# Side-chain changes in a minibinder against a MarR family regulator

The target was a MarR family winged helix-turn-helix transcriptional regulator from Rhizobiaceae.

Target sequence: MPRQQTKTPRPSGMSARRIWANAAVRCRPSPQPAPVTKINAALKSHELTGEQAVVLETIAALDSPRVTDLRVALGLDPSTVSANLKPLLKRQFVVITEDVSNRRVRRVKLTGEGEMRLQWSRKILTTMDEAIKQKLAAHGVLEDVVAALRLLSRP

Starting binder, the first baseline: MEEVLKKMKGMSLTALFYYFYLQFRSFLRRRKKAKKKGKKAVKKVERRMRRRLRIFARLALDYLEKLQ

The predicted pose of the binder on its target:
């Protein structure tokens, strides 16, 4: 049921729900959107995918999380998380250790090599942030993007 | 989940975008499965995703305003 009629004008003309619906239409199922392809290409020189970079970032943010905590934080299926962890384990970017207080609990920790790779991925992605901001400004839409994000951030 | 996202507020905007892309891809898959279970299941999946979108938007906004 839409809102009861009010005498106040609608702010900006769009609700968060409507912005979500518009984004979903534009983000139709496809193999990969162009920004994702660019991110993966930029990270390839350090032999990482964007998905792997996000996994490393999440492990760092959670500070040696349990495997189950990592899965929940990433919001991915268990098989998808395992598929991402296997190459990181094989390349010794991460290790799985038993928790000191409970041997049945296993935690994921970054190694020194993993931390180095995370640092490199952060530098690359931060450089891309600058390019994204400049592109939005050059097309005169930066303020519009900010307004849309402000609207979407409301409950 | 919301507590986890707060710890990620220092991520670059590009990394945050990729993180959200993973969440959105998973949402589309879960929504398709939920349609087979009924409208209540679909509403639950959509409500969860809208909450995550709101948090993503706040983090992205904070990042863009900080760079100004």

All structures and binding outcomes here were computed, and none was measured experimentally.

## Met11Ile, Leu13Glu and Tyr18His

The predicted effect of this variant was strongly negative, and the baseline was kept. Binder Tyr18 had lain against target Val36, Ile39, Gly50, Glu51 and Val54 and hydrogen-bonded to Asn40. Binder Met11 had touched target Glu57, and the Leu13 backbone had bonded to target Asp129. The variant could not be placed reliably, so its contacts are unknown. Histidine may fill the tyrosine site poorly, and Glu13 may repel target Asp129.

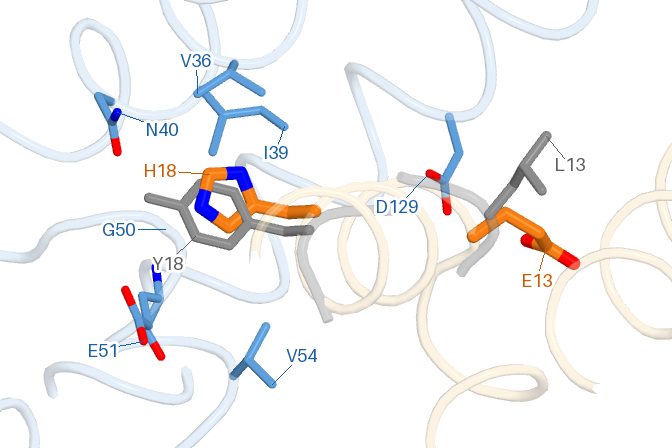
Tyr18His and Leu13Glu (old side chains gray, new orange) with target residues in blue, including Val36, Asn40, Val54 and Asp129. The close-ups each come from a single predicted structure, whose polar contacts are dashed; the text goes by what most predictions agree on, which may be fewer bonds.

## Ala15Gly and Asp62Gly

These changes had a positive predicted effect and entered the baseline. Binder position 15 only grazed target Val54 and Leu125 as either residue, and position 62 made no persistent contact. Elsewhere, binder Ser12 gained target Thr126, while binder Tyr63 lost its hydrogen bond to target Asp129. The contacts do not explain the improvement.

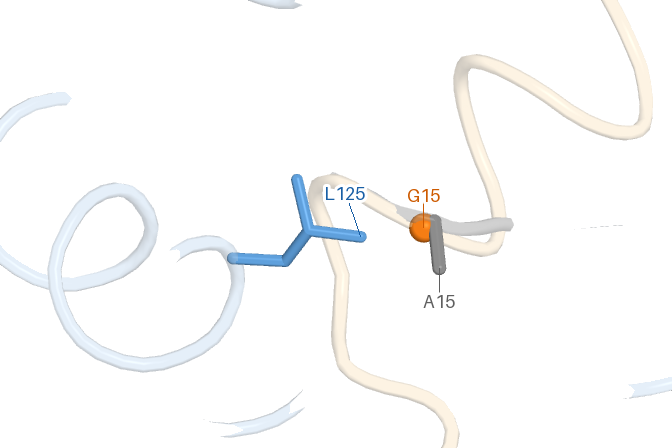
Ala15Gly beside target Leu125.

## Met8Leu, Leu13Asn, Tyr18Trp and Ala60Phe

A large negative effect was predicted, and the variant was dropped. Binder Trp18 covered the same surface as tyrosine, but hydrogen-bonded to the backbone of target Gly50 instead of Asn40. Binder Asn13 lost the backbone bond to target Asp129, and Leu8 gave up target Glu57 and Thr58. Binder Phe60, like alanine, touched target Leu149. The altered hydrogen bonding may have contributed, though no change was isolated.

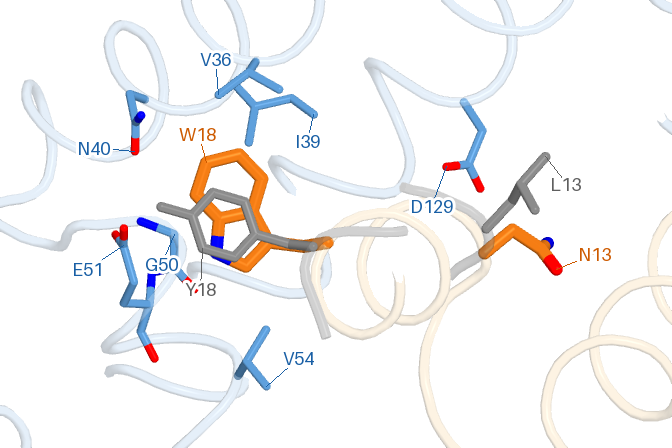
Tyr18Trp and Leu13Asn with target residues including Asn40, Gly50 and Asp129.

## Met11Phe, Arg25Phe, Ala57Met and Leu61Asn

Here the predicted effect was sharply negative, leaving the baseline in place. Binder Phe25 forfeited arginine's salt bridge to target Glu51. Binder Asn61 kept target Leu149 but lost Val146 and Arg150, and its amide probably suited this largely nonpolar patch poorly. Binder Met57 reached only alanine's partners, target Leu149, Leu152 and Ser153. New packing of binder Phe11 against target Val54 and Glu57 evidently did not compensate.

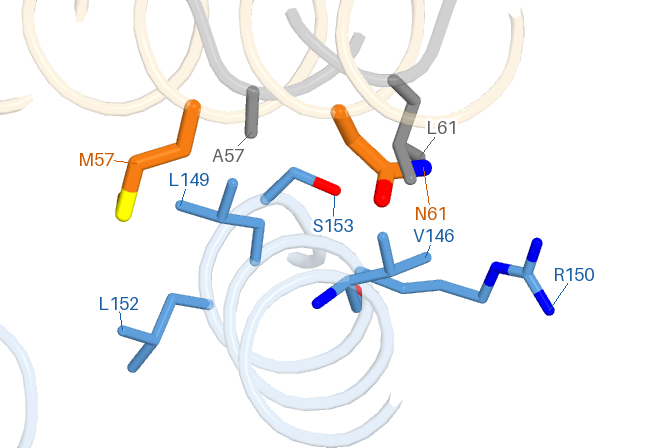
Leu61Asn and Ala57Met with target Val146, Leu149, Arg150, Leu152 and Ser153.

## Leu13Trp, Leu22Gln and Glu65Asp

This variant was set aside after a strongly negative predicted effect. In the binder's second helix, Leu22 had rested against target Glu51, Val54 and Leu76. Glutamine lost Val54, suggesting that a polar group fits poorly between these hydrophobic residues. Binder Trp13 kept the backbone bond to target Asp129 and added contact with Ile132, while position 65 remained marginal to target Arg150.

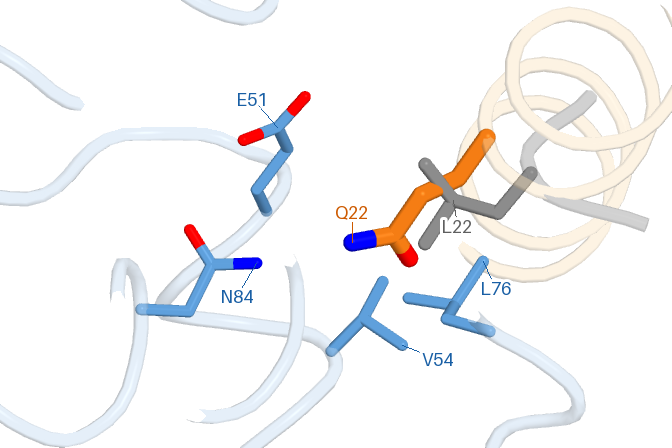
Leu22Gln with target Glu51, Val54, Leu76 and Asn84.

## Thr14Asn, Tyr21Val and Ala57His

The predicted effect was large and negative, so the baseline stood. Binder Thr14 had nestled among target Ile39, Leu125, Met128 and Ile132. Asparagine preserved the hydrogen bonds to target Asp129 but lost the bond to the Leu125 backbone and, of those nonpolar neighbors, kept only Ile39. Threonine's compact, branched shape may fit better there. Binder Val21 and His57 retained their predecessors' partners, although either could have contributed.

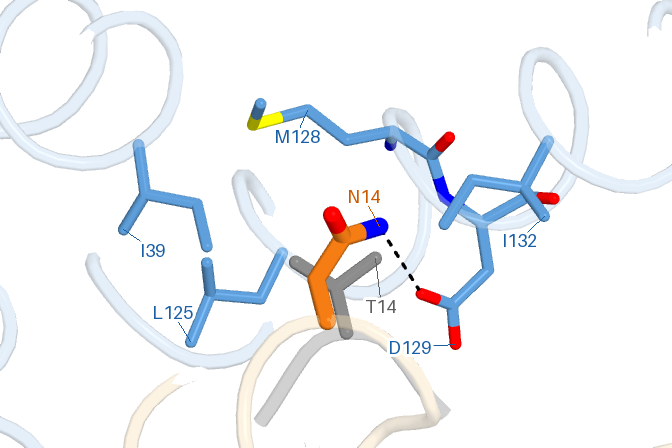
Thr14Asn with target Ile39, Leu125, Met128, Asp129 and Ile132.

## Tyr21Ile and Glu65Gln

Together these changes produced a strongly negative predicted effect and were not retained. Binder Ile21 still touched target Val36, and Gln65, like glutamate, only brushed target Arg150. The losses lay elsewhere: binder Phe17 left target Ile39, and binder Leu22 left target Leu76. A β-branched residue at 21, as in the valine variant, may unsettle the second helix, but the local contacts offer no clear explanation.

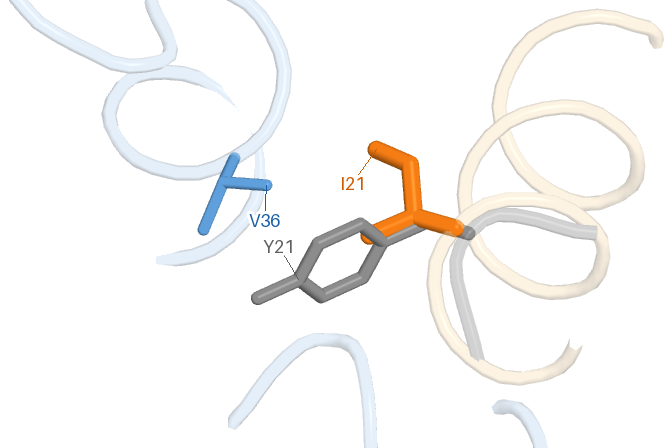
Tyr21Ile beside target Val36, with the old binder superimposed on the new pose.

## Gly10Arg, Gly15Val, Tyr19Leu and Arg48Thr

The predicted effect was neutral, and the baseline was unchanged. Binder Val15 reached target Val54 and Glu57 more fully than glycine. Binder Leu19 kept tyrosine's packing against target Val54 and Leu74 but, lacking a hydroxyl, lost the bond to the Ala73 backbone. Binder positions 10 and 48 contributed little contact before or after. Binder Met8 lost target Glu57 and Thr58, so gains and losses may have canceled.

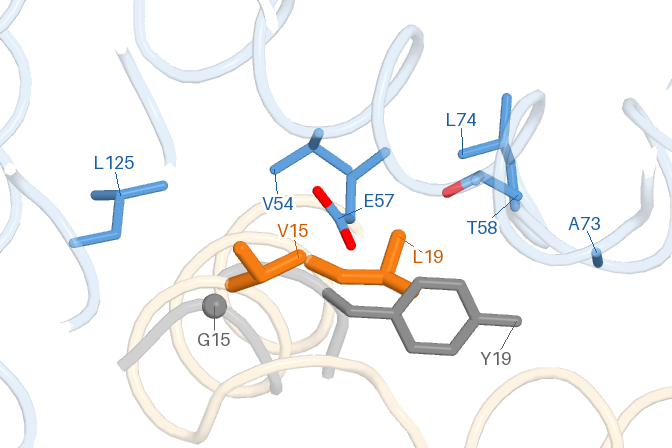
Tyr19Leu and Gly15Val with target residues including Val54, Glu57, Ala73 and Leu74.

## Met8Gln, Leu22Phe, Leu28Phe and Phe56Tyr

Modelling gave this variant a large negative effect, and it went no further. Binder Phe22 touched target Glu51, Val54 and Leu76, as leucine had, but nearby binder Gln23 lost its hydrogen bond to the backbone of target Leu74. The rigid ring may have displaced its neighbor. Binder Gln8 exchanged target Thr58 for Ala61, Phe28 lost leucine's contact with target Cys27, and Tyr56 made no lasting contact.

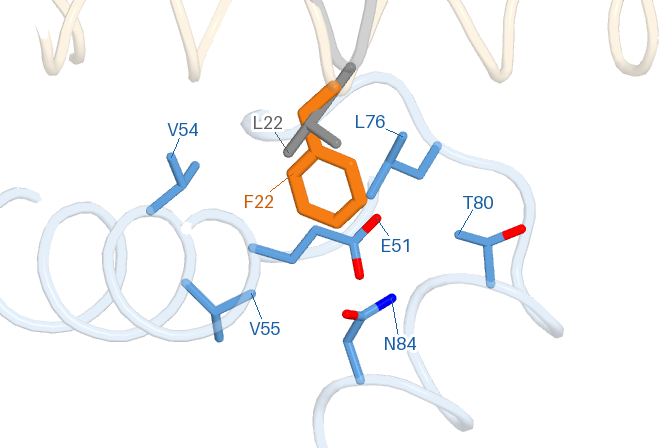
Leu22Phe with target residues including Glu51, Val54 and Leu76.

## Leu5Met, Tyr19Leu and Ser26Asn

The predicted effect was positive, and this variant became the baseline. Binder Ser26 had only skimmed the target loop from Gly75 to Asp77, whereas asparagine lay against Leu76 and hydrogen-bonded to the Asp77 backbone. Its longer amide side chain plausibly suits this exposed backbone, although the change was not isolated. Binder Leu19 again kept target Val54 and Leu74 without the Ala73 bond, and position 5 had no consistent partner. Binder Tyr63 regained its bond to target Asp129.

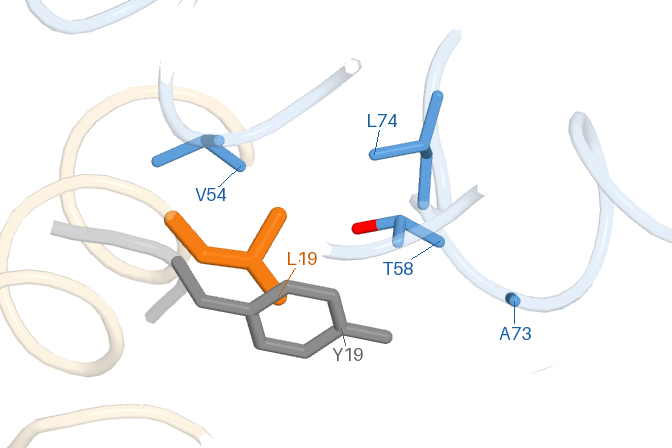
Tyr19Leu with target Val54, Thr58, Ala73 and Leu74.

## Ser12Leu and Glu65Lys

With a neutral predicted effect, this pair was not adopted. Binder Leu12, in the loop before the second helix, extended serine's contact with target Leu125 to Arg122 and Asp129. Binder Lys65 lost the salt bridge that glutamate made with target Arg150 in this baseline. Either the packing offset the lost charge pair, or neither mattered much.

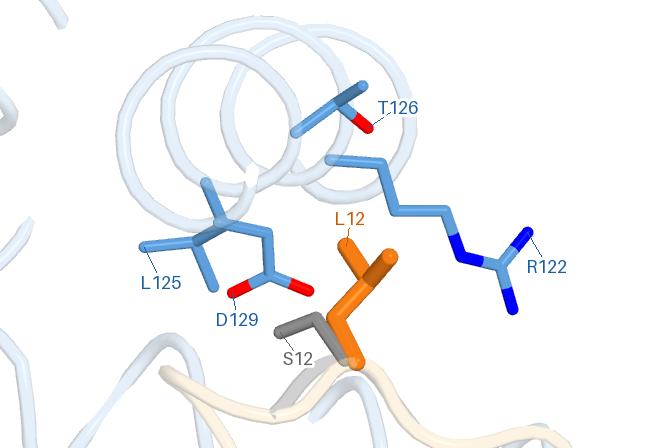
Ser12Leu with target Arg122, Leu125, Thr126 and Asp129.

## Val4Asn and Thr14Val

These changes had a negligible predicted effect, and the baseline remained. Binder Val14 lost threonine's side-chain hydrogen bond to target Asp129 and its contact with Leu125, but kept Ile39, Met128 and the backbone bond to Asp129. Set against the asparagine variant, this suggests that shape matters more here than the hydroxyl. Binder Asn4 lost target Ala73 with no evident net cost.

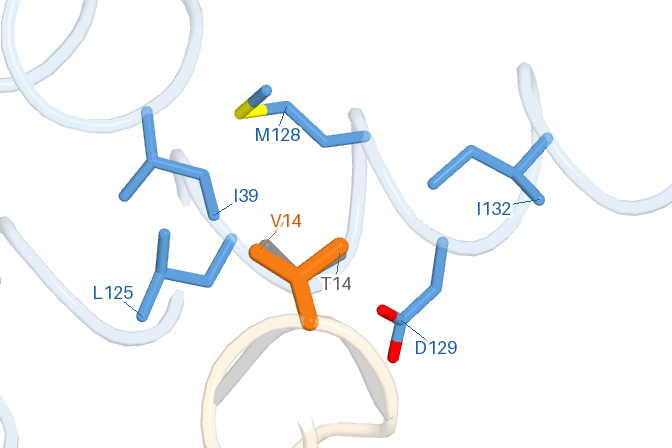
Thr14Val with target Ile39, Leu125, Met128, Asp129 and Ile132.

## Leu13Val, Leu22Asn and Leu64Glu

The predicted effect was severely negative, and the variant was discarded. No dependable binding geometry emerged, so only the former contacts are known. Binder Leu22 had touched target Glu51 and Leu76, binder Leu64 had touched target Val146, and the Leu13 backbone had bonded to target Asp129. Introducing polar groups at 22 and 64 probably undermined hydrophobic packing, though Val13 may share responsibility.

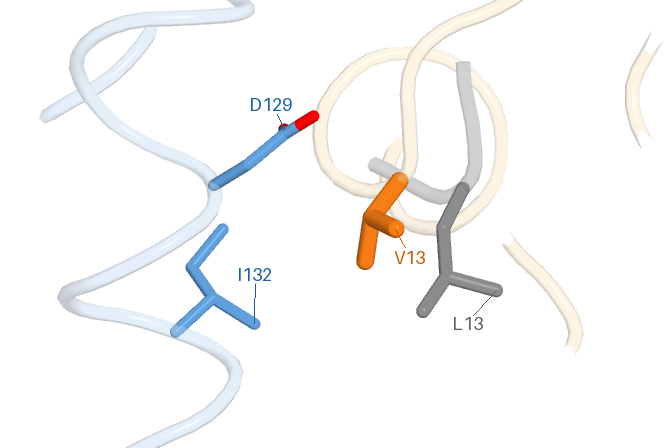
Leu13Val beside target Asp129 and Ile132.

## Arg52Val, Arg54Lys, Glu65Asp and Leu67Phe

A negative effect was predicted for these third-helix changes, and none was kept. Binder Val52 lost arginine's hydrogen bond to the backbone of target Val72. Binder Lys54 held target Pro155 but released Ser153 and Arg154, and Asp65 lost the salt bridge to target Arg150. Shorter side chains may simply have failed to reach these partners. Binder Phe67 preserved the contact with target Lys133.

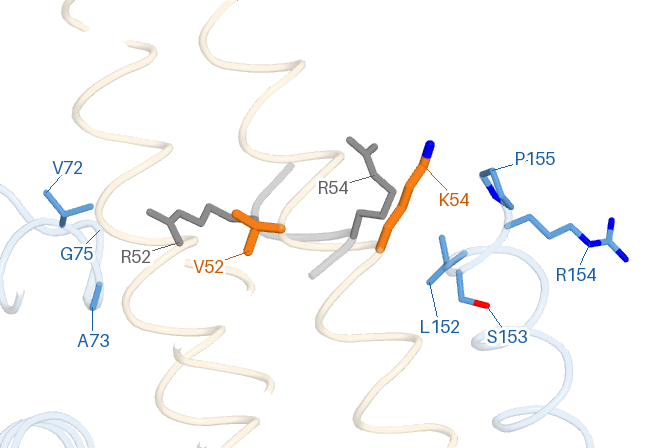
Arg54Lys and Arg52Val with target residues including Val72, Ser153, Arg154 and Pro155.

## Val4Leu, Leu22Met, Leu61Ala and Leu67His

This combination had a positive predicted effect and replaced the baseline. Binder Met22 kept target Glu51 and Leu76 and recovered Val54, which leucine no longer reached. A flexible, nonpolar chain may fit where amides and an aromatic ring did not. Binder His67 added a backbone hydrogen bond to target Lys133, and Leu4 kept target Ala73. Binder Ala61 retained target Leu149 and Arg150 but released Val146, which binder Glu65 now touched. Binder Tyr18 also gained a bond to target Glu51. The improvement cannot be assigned to one change.

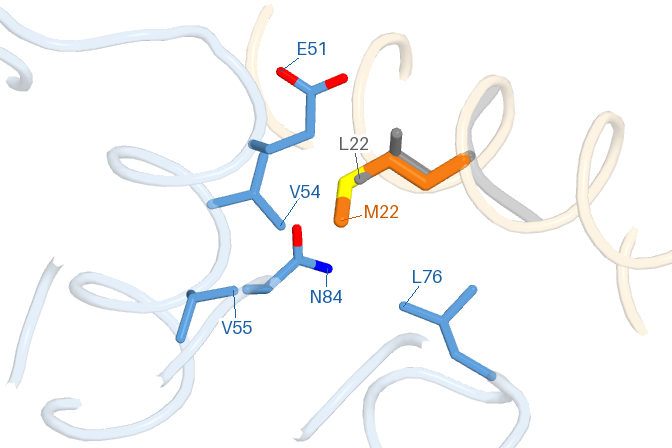
Leu22Met with target Glu51, Val54, Val55, Leu76 and Asn84.

## Met1Pro and Met8Leu

The predicted effect was neutral, so the baseline was retained. Binder position 1 had no regular target partner as either residue, and Leu8 lost methionine's contact with target Thr58. That contact therefore appeared dispensable, suggesting that the earlier variant containing Met8Leu suffered mainly from its other changes.

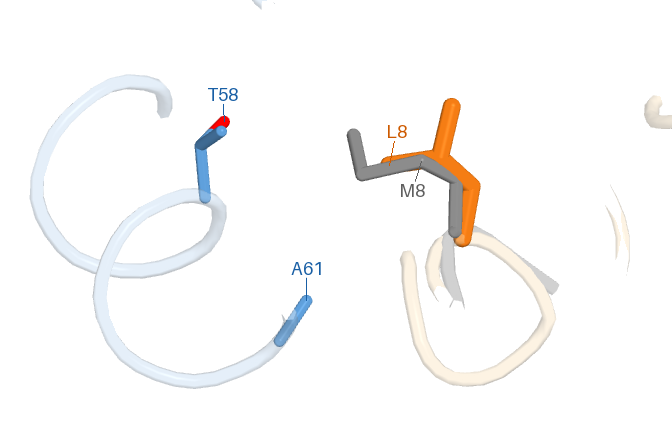
Met8Leu beside target Thr58 and Ala61.

## Final design and preferences of the target

The best design carried Val4Leu, Leu5Met, Ala15Gly, Tyr19Leu, Leu22Met, Ser26Asn, Leu61Ala, Asp62Gly and Leu67His. Its interface was modelled with confidence, and it was predicted to bind far better than the starting design.

Final sequence: MEELMKKMKGMSLTGLFYLFYMQFRNFLRRRKKAKKKGKKAVKKVERRMRRRLRIFARLAAGYLEKHQ

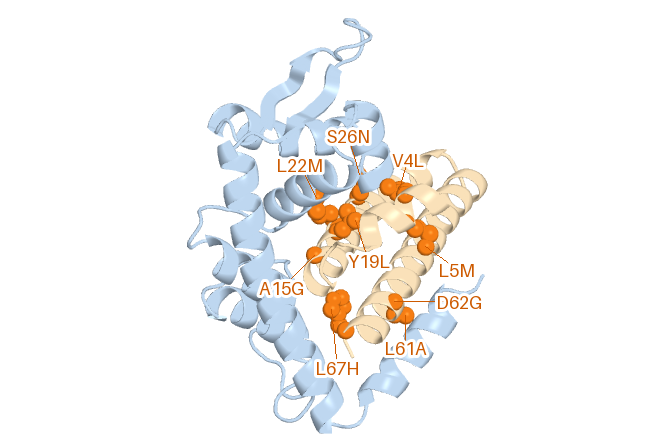
The final complex, with the target pale blue, the binder pale orange and side chains that differ from the start as orange spheres.

The predictions favored a largely hydrophobic face on the binder's second helix, with most evidence coming from combined changes. Tyr18 was central, spanning target Val36, Ile39 and Val54 while hydrogen-bonding to Asn40 and Glu51, with binder Phe17 and Tyr21 alongside. Position 14 suited compact threonine or valine, with its backbone and that of Leu13 bonded to target Asp129. Position 19 accepted leucine, and position 22 favored methionine or leucine against target Val54 and Leu76. At the polar edge, the favored design paired Arg25 with target Glu51, Gln23 with the target Leu74 backbone, and Asn26 and Arg30 with target Asp77.

On the third helix, the predictions favored alanine at 57 and alanine or leucine at 61 against target Leu149. They also favored Leu64 against target Leu142 and Val146, long-reaching Arg52 and Arg54, and histidine at 67 beside target Lys133. Glu65 paired with target Arg150, although that bridge was lost without net cost in one variant.

The predictions argued against polar residues at binder positions 22, 61 and 64, phenylalanine at 22 or 25, asparagine at 14, bulk at 57, β-branching at 21, and replacing Leu13 or Tyr18. Each appeared only in variants with strongly negative predicted effects, always alongside other changes.